Client: My target is an SCP2 domain-containing protein from Oceanospirillaceae: MKKALNNPVGRTLLRGLLKLNAKRYQLKNKNDNEVSEMADLNAIFTEMKSRFNADAAAGTDAVFQYEISDGGEWYVSVQDGGCEVAEGNSGDATVTLRMDSATLEEVMSGETDGMQAFMTGRIQADGDIMLATKLAALFPVA

The starting antibody Fv is: VH: QVQLVQSGAEVKKPGASVKVSCKAFGYTFTDSMMHWVRQAPGQGLEWVGWIFNPNGMTRYAQKFQGRVTMTRDTSISTAYMELSRLRSDDTAVYYCARSPLKDSWYLDSWGQGTMVTVSS VL: DIQMTQSPSSVSASVGDRVTIACQASQYINNYLNWYQQRPGKAPQLLIYKASNLQSGVPSRFSGSGSGTDFTLTINSLQPEDFATYYCQQLFSNILTFGGGTKLEIK

A model of the two together, with the target as the first chain:
């Protein structure tokens, strides 16, 4: 799984999907460039769900609340070996992660390590930070 | 029964360095962060920085950047804070305080404090 | 950095009194605020976390309230052991900042 996280094909595919979504929204609505960039968050969290590693989720019940400063709120619920992703505030987050959309994109693509982003202050985290350290295993970059 | 035991009082001259230790008991050391907080005589609490015990990464208050180094030795459950180029206004009690990774950012157990006196 | 302003800097009160202590953040911090008690000559002790939650073993005469930028610690029916200095601390960022403290003295 670690070797898959460094796979350049997986990173290229994610970026291709994000660029294609943004291009498609731009073509539909030229006056909403910033909306098209924010709509990339839906693609990012949809891709995150598709990466879910149920084997790594054994014994984990958690709600990861994302607060994206230039985008919005999304949450990821991991329960009973399953994963749910939704826009909005869960109201009961086990850990809350705050970052901008650029940081989220870099972590999802593997350009930036999530722990490094936390240590340098690009990601603020509150609550159960131990659970937050499991995100790379729950949602590998491949 | 979480307990943090710090090294003894230190008297230093300006320009010297001091290294304070904090040994942890009663919990898994790598399930925590260690904070360092100082208190000058008659003054309030001042955060110095934290160390993330699992991997040794650190974050320091801007005021101390370049003068403080925090380390830990996980084999003996001990955190360290070294402050260099000491001046008289570094005279303070230095506390270690843990923050569990499960409930981060609040300091639920504190060491007894280490008095560091900087004088000519 | 997020600055924390406590008021008053000191207060005199009698056993049995109700005391309130204020803490104001320089920016929005939701409910990410803790309170600590420090008795003379002792290390601080966690009292309240995330604005309103009592730490285990803390008497119910202590309560915390507030959100956003304005927070209050209340002590109902003051006891002799409550004469101490109280500090607020924000946890909204990955760094910590403390208020200047409020010293509670016997009148």

Where do they meet?

Consultant: The site combines target helix residues, including F118, M119, I129 and M130, with strand residues T96, R98 and I123 to D126, and the loop at G127 and D128. Antibody residues carry HC or LC for the heavy or light chain, numbered sequentially along each; unprefixed residues are the target's. Every structure and effect here is predicted, and none comes from a binding measurement.

Client: What does HC L101Q + LC F92S do?

Consultant: Predicted affinity falls sharply against the starting design, our initial template. HC L101 pairs its backbone with I129 and rests against I129 and M130, while LC F92 lies against R98 and hydrogen-bonds to it through the backbone. The mutant has no reliable pose. Losing two hydrophobic surfaces probably hurts, but neither substitution can be blamed separately.

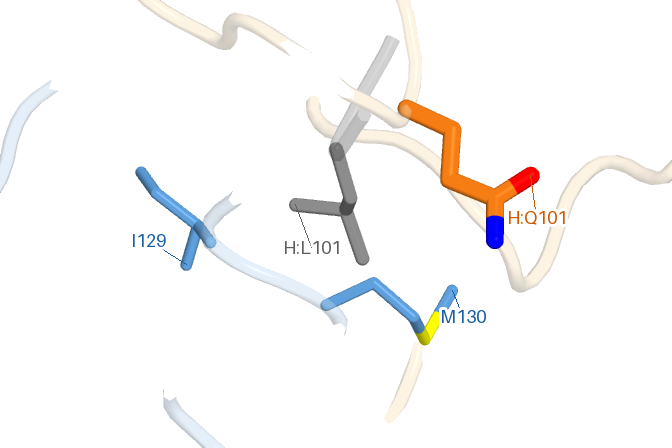
HC L101Q overlaid on the template's pose near I129 and M130, with the old side chain gray, the new one orange and target residues blue. Dashes in these pictures mark polar contacts in a single prediction; the text goes by what most predictions agree on, which may be fewer bonds.

Client: And HC M33F?

Consultant: It lowers predicted affinity. HC M33, in CDR-H1, only grazes I129, and the mutant cannot be placed with confidence. A rigid ring may fit poorly where methionine can bend.

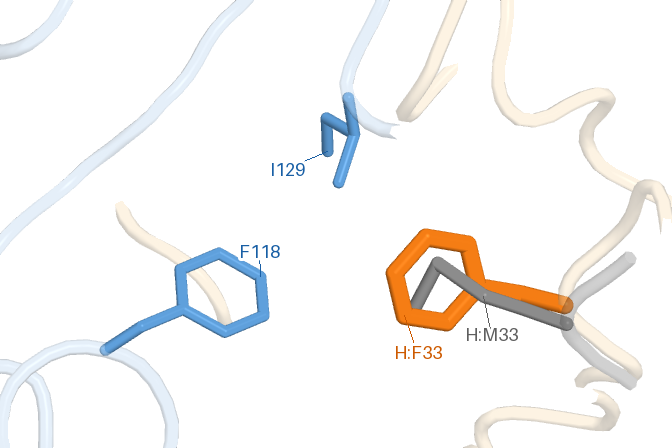
HC M33F with target F118 and I129.

Client: What about LC N94L?

Consultant: Predicted affinity drops steeply. LC N94, in CDR-L3, hydrogen-bonds to the backbones of F118, I123 and A125 and sits against F118 and Q124. Leucine is similar in size but lacks the amide, which likely explains why no dependable pose emerges.

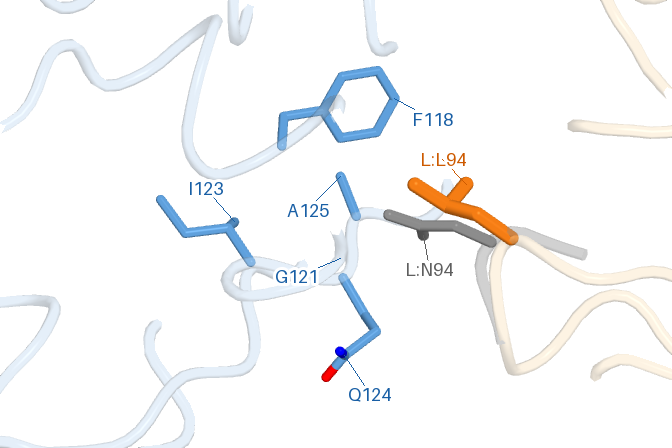
LC N94L overlaid on the template's pose, with target F118, I123, Q124 and A125.

Client: How does HC K102G fare?

Consultant: There is a large fall in predicted affinity. HC K102, in CDR-H3, shares a backbone hydrogen bond with D128. Glycine could in principle keep that bond, yet the mutant's placement is uncertain, so perhaps the loop becomes too flexible.

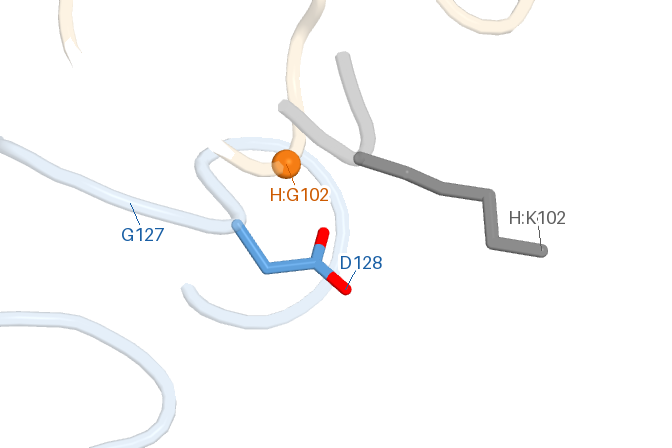
HC K102G with target G127 and D128.

Client: What happens with HC M33V?

Consultant: Predicted affinity falls a long way, and no convincing pose remains. The light touch of HC M33 on I129 hardly explains this. Since both valine and phenylalanine do worse, a long, unbranched side chain may support the neighbouring loops.

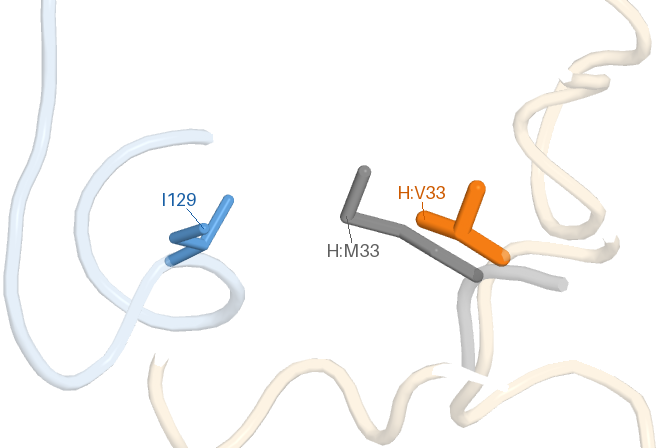
HC M33V with target I129.

Client: And LC N94V?

Consultant: It sharply reduces predicted affinity. Valine's side chain, like leucine's, cannot replace the hydrogen bonds to F118, I123 and A125, and the complex is again poorly defined. Two different hydrophobic shapes faring badly suggests that this stretch of target backbone needs a polar partner.

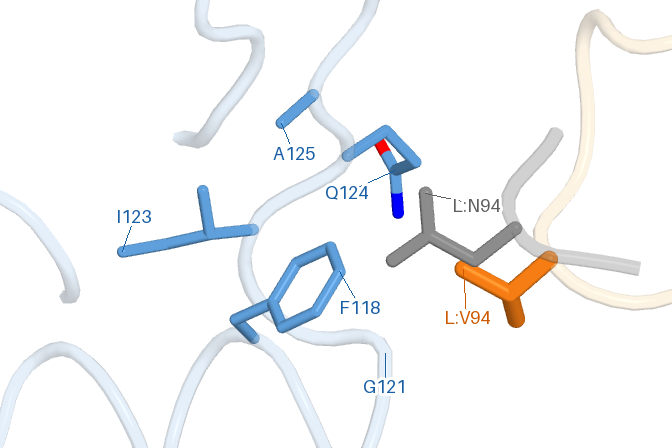
LC N94V overlaid on the template's pose, with target F118, I123, Q124 and A125.

Client: What of HC M57W + HC K102Y?

Consultant: Predicted affinity falls far below the template's. HC M57, in CDR-H2, originally lies against M119, and HC K102 bonds to the D128 backbone. Two bulky rings might crowd the interface, but without a trustworthy pose or separate mutants, the cause stays open.

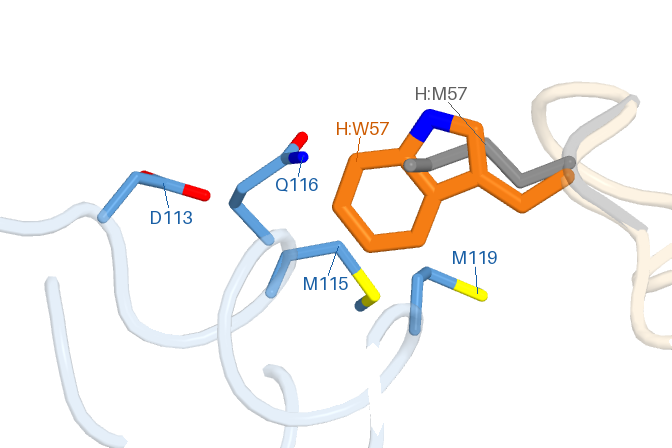
HC M57W overlaid on the template's pose, with target M115, Q116 and M119.

Client: And HC K102Y + HC S104N?

Consultant: This pair brings a steep fall in predicted affinity. In the template, the small HC S104 tucks against I129, beside the bond between HC K102 and D128. Asparagine may be too large there, though the new contacts are uncertain. Both mutants containing HC K102Y fare badly, but neither isolates it.

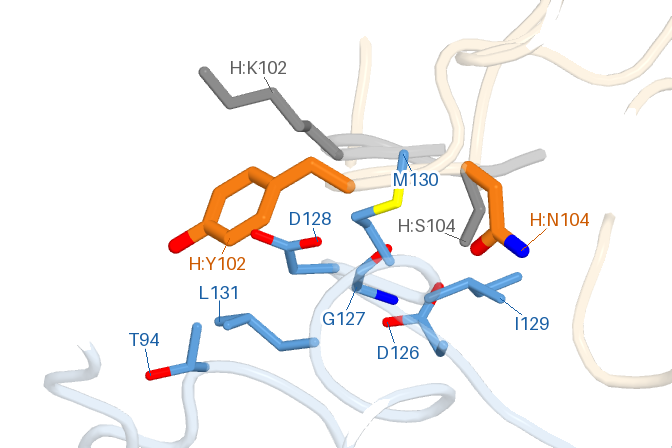
HC K102Y + HC S104N overlaid on the template's pose, with target residues D126 to L131.

Client: What does HC D103S do?

Consultant: Predicted affinity rises, and this mutant becomes the template. Both side chains merely brush G127. Elsewhere, HC L101 stops packing against I129 and HC K102 loses its backbone bond to D128, so the contacts do not explain the gain. Removing a negative charge near D126 and D128 may ease repulsion.

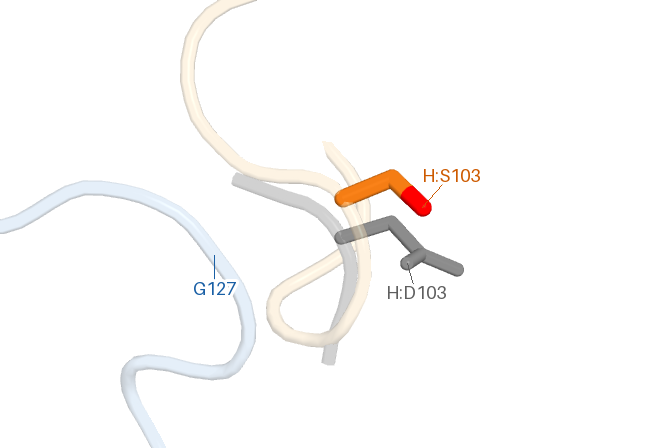
HC D103S with target G127.

Client: How about LC F92Y + LC S93N?

Consultant: The pair raises predicted affinity, and both substitutions join the template. LC Y92 keeps the packing and backbone hydrogen bond with R98 and adds another hydrogen bond to it, plausibly through the hydroxyl. LC S93 skims R98 and Q124, whereas LC N93 skims only Q124. The tyrosine offers the more visible explanation, but the credit belongs to the pair.

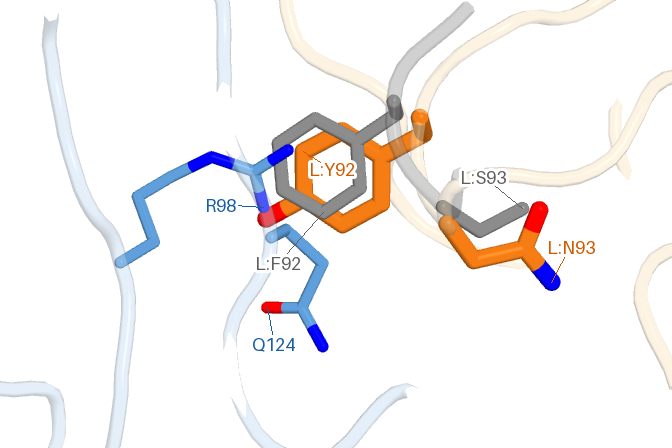
LC F92Y + LC S93N with target R98 and Q124.

Client: And LC Y32R?

Consultant: Predicted affinity rises, so the template takes this substitution too. LC Y32, in CDR-L1, simply rests against D126. Arginine keeps that contact and adds a salt bridge to D126 and a hydrogen bond to T96, which apparently outweigh its closeness to the positive R98.

The heavy chain's contacts shift as well. HC D31 gains packing with M130 and HC W105 with D126, while HC F52 loses it with I129 and T133, and HC M57 with M115.

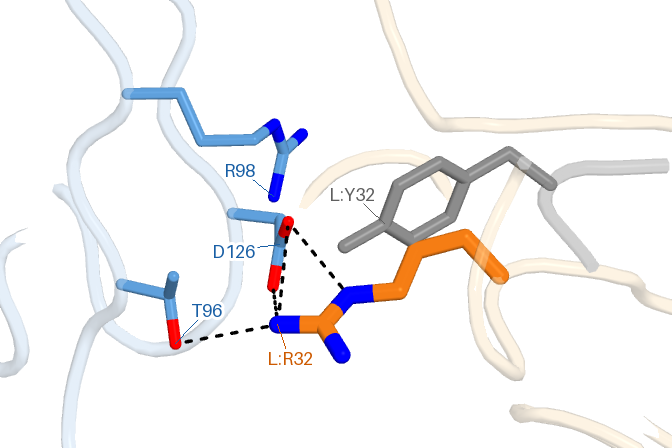
LC Y32R with target T96, R98 and D126.

Client: What does LC R32M give?

Consultant: A sharp fall in predicted affinity. Methionine still lies against D126, but the salt bridge and the T96 hydrogen bond disappear, as does the packing of HC D31 against M130. Tyrosine and methionine both provide packing alone and both trail arginine, so its charge and hydrogen bonding probably make the difference.

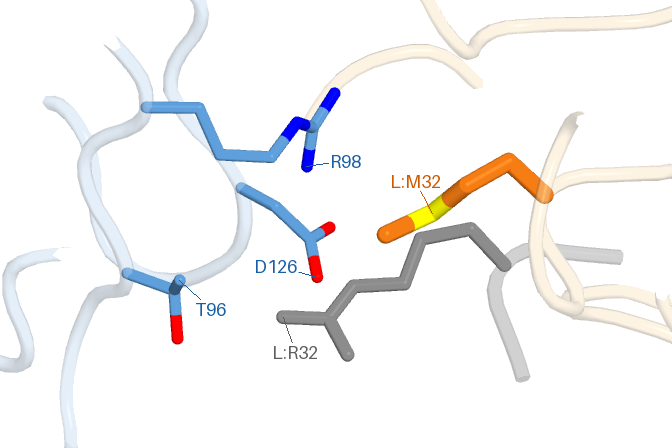
LC R32M with target T96, R98 and D126.

Client: What about LC Y92D?

Consultant: Predicted affinity falls. Aspartate gives up the packing and backbone bond with R98 and only just reaches Q124. LC R32 now leans on R98 and loses its contacts with T96 and D126, while LC N93 gains a backbone hydrogen bond to Q124. A ring seems to suit R98 better than a short acid does, and may also help position LC R32.

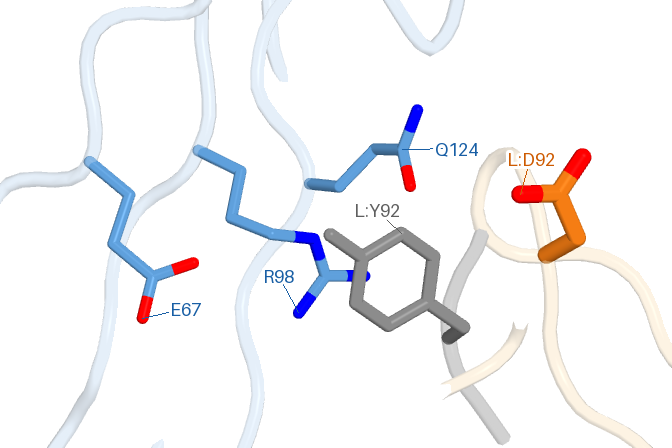
LC Y92D with target E67, R98 and Q124.

Client: And HC N55L + HC K102G?

Consultant: Together they lower predicted affinity greatly. HC N55 lightly touches M115 and M119, whereas leucine grazes T133. In this template HC K102 lies against D128 and M130; glycine manages only a faint contact with G127.

Nearby, HC F52 trades M115 for I129 and M130, HC P54 gains M130, HC D31 loses M130 and HC W50 loses M119. Glycine's earlier result makes it a suspect, although leucine may contribute.

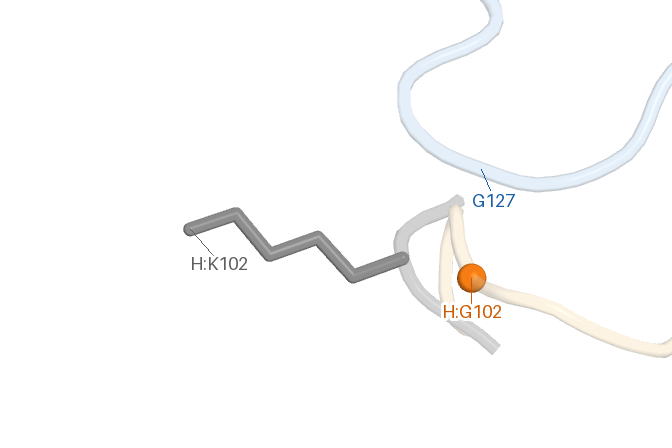
HC K102G near target G127, with the template overlaid on the mutant's pose.

Client: How does HC K102T compare?

Consultant: Predicted affinity is essentially unchanged, and the template keeps lysine. Threonine preserves the packing against D128 and M130. Set beside glycine, this suggests that having a side chain here matters more than having a positive charge.

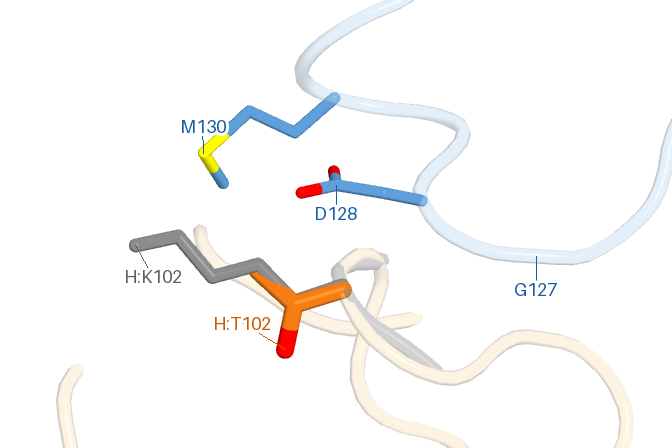
HC K102T with target G127, D128 and M130.

Client: Which design ranks highest overall?

Consultant: The one carrying HC D103S + LC Y32R + LC F92Y + LC S93N, with a confidently modelled interface and predicted affinity far above the starting design's. Its sequence is: VH: QVQLVQSGAEVKKPGASVKVSCKAFGYTFTDSMMHWVRQAPGQGLEWVGWIFNPNGMTRYAQKFQGRVTMTRDTSISTAYMELSRLRSDDTAVYYCARSPLKSSWYLDSWGQGTMVTVSS VL: DIQMTQSPSSVSASVGDRVTIACQASQYINNRLNWYQQRPGKAPQLLIYKASNLQSGVPSRFSGSGSGTDFTLTINSLQPEDFATYYCQQLYNNILTFGGGTKLEIK

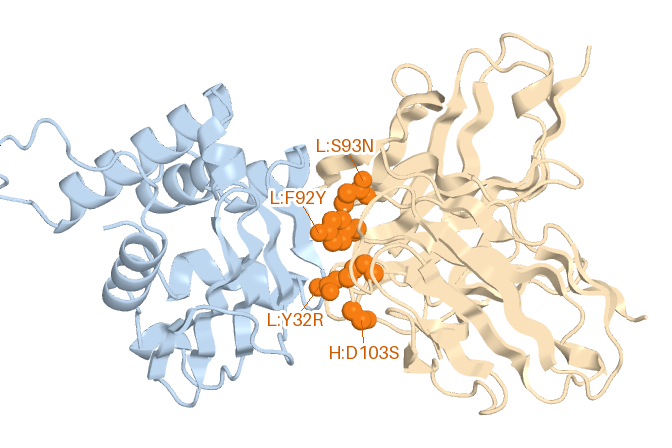
The whole final complex, with the target pale blue, the antibody pale orange and side chains that differ from the start as orange spheres.

Client: So what does this target want from a binder?

Consultant: Along the target's strands, the predictions favor arginine at LC 32 for D126 and T96, an aromatic ring at LC 92 against R98, and asparagine at LC 94 for the backbones of F118, I123 and A125. LC K50 supplies another salt bridge to D126, though no mutant tests it.

Over the helices, the modelled interface is largely hydrophobic. HC W50, HC F52 and HC M57 cover M119, HC W105 meets F118 and I129, and HC L101 meets M130, while HC L101 and HC S104 pair with the target backbone. None of these is varied alone, so their individual needs are less certain.

The predictions also favor methionine at HC 33, serine over aspartate at HC 103, and lysine or threonine at HC 102. They argue against glycine at HC 102, hydrophobic replacements at LC 94 or LC 32, and exchanging the ring at LC 92 for aspartate.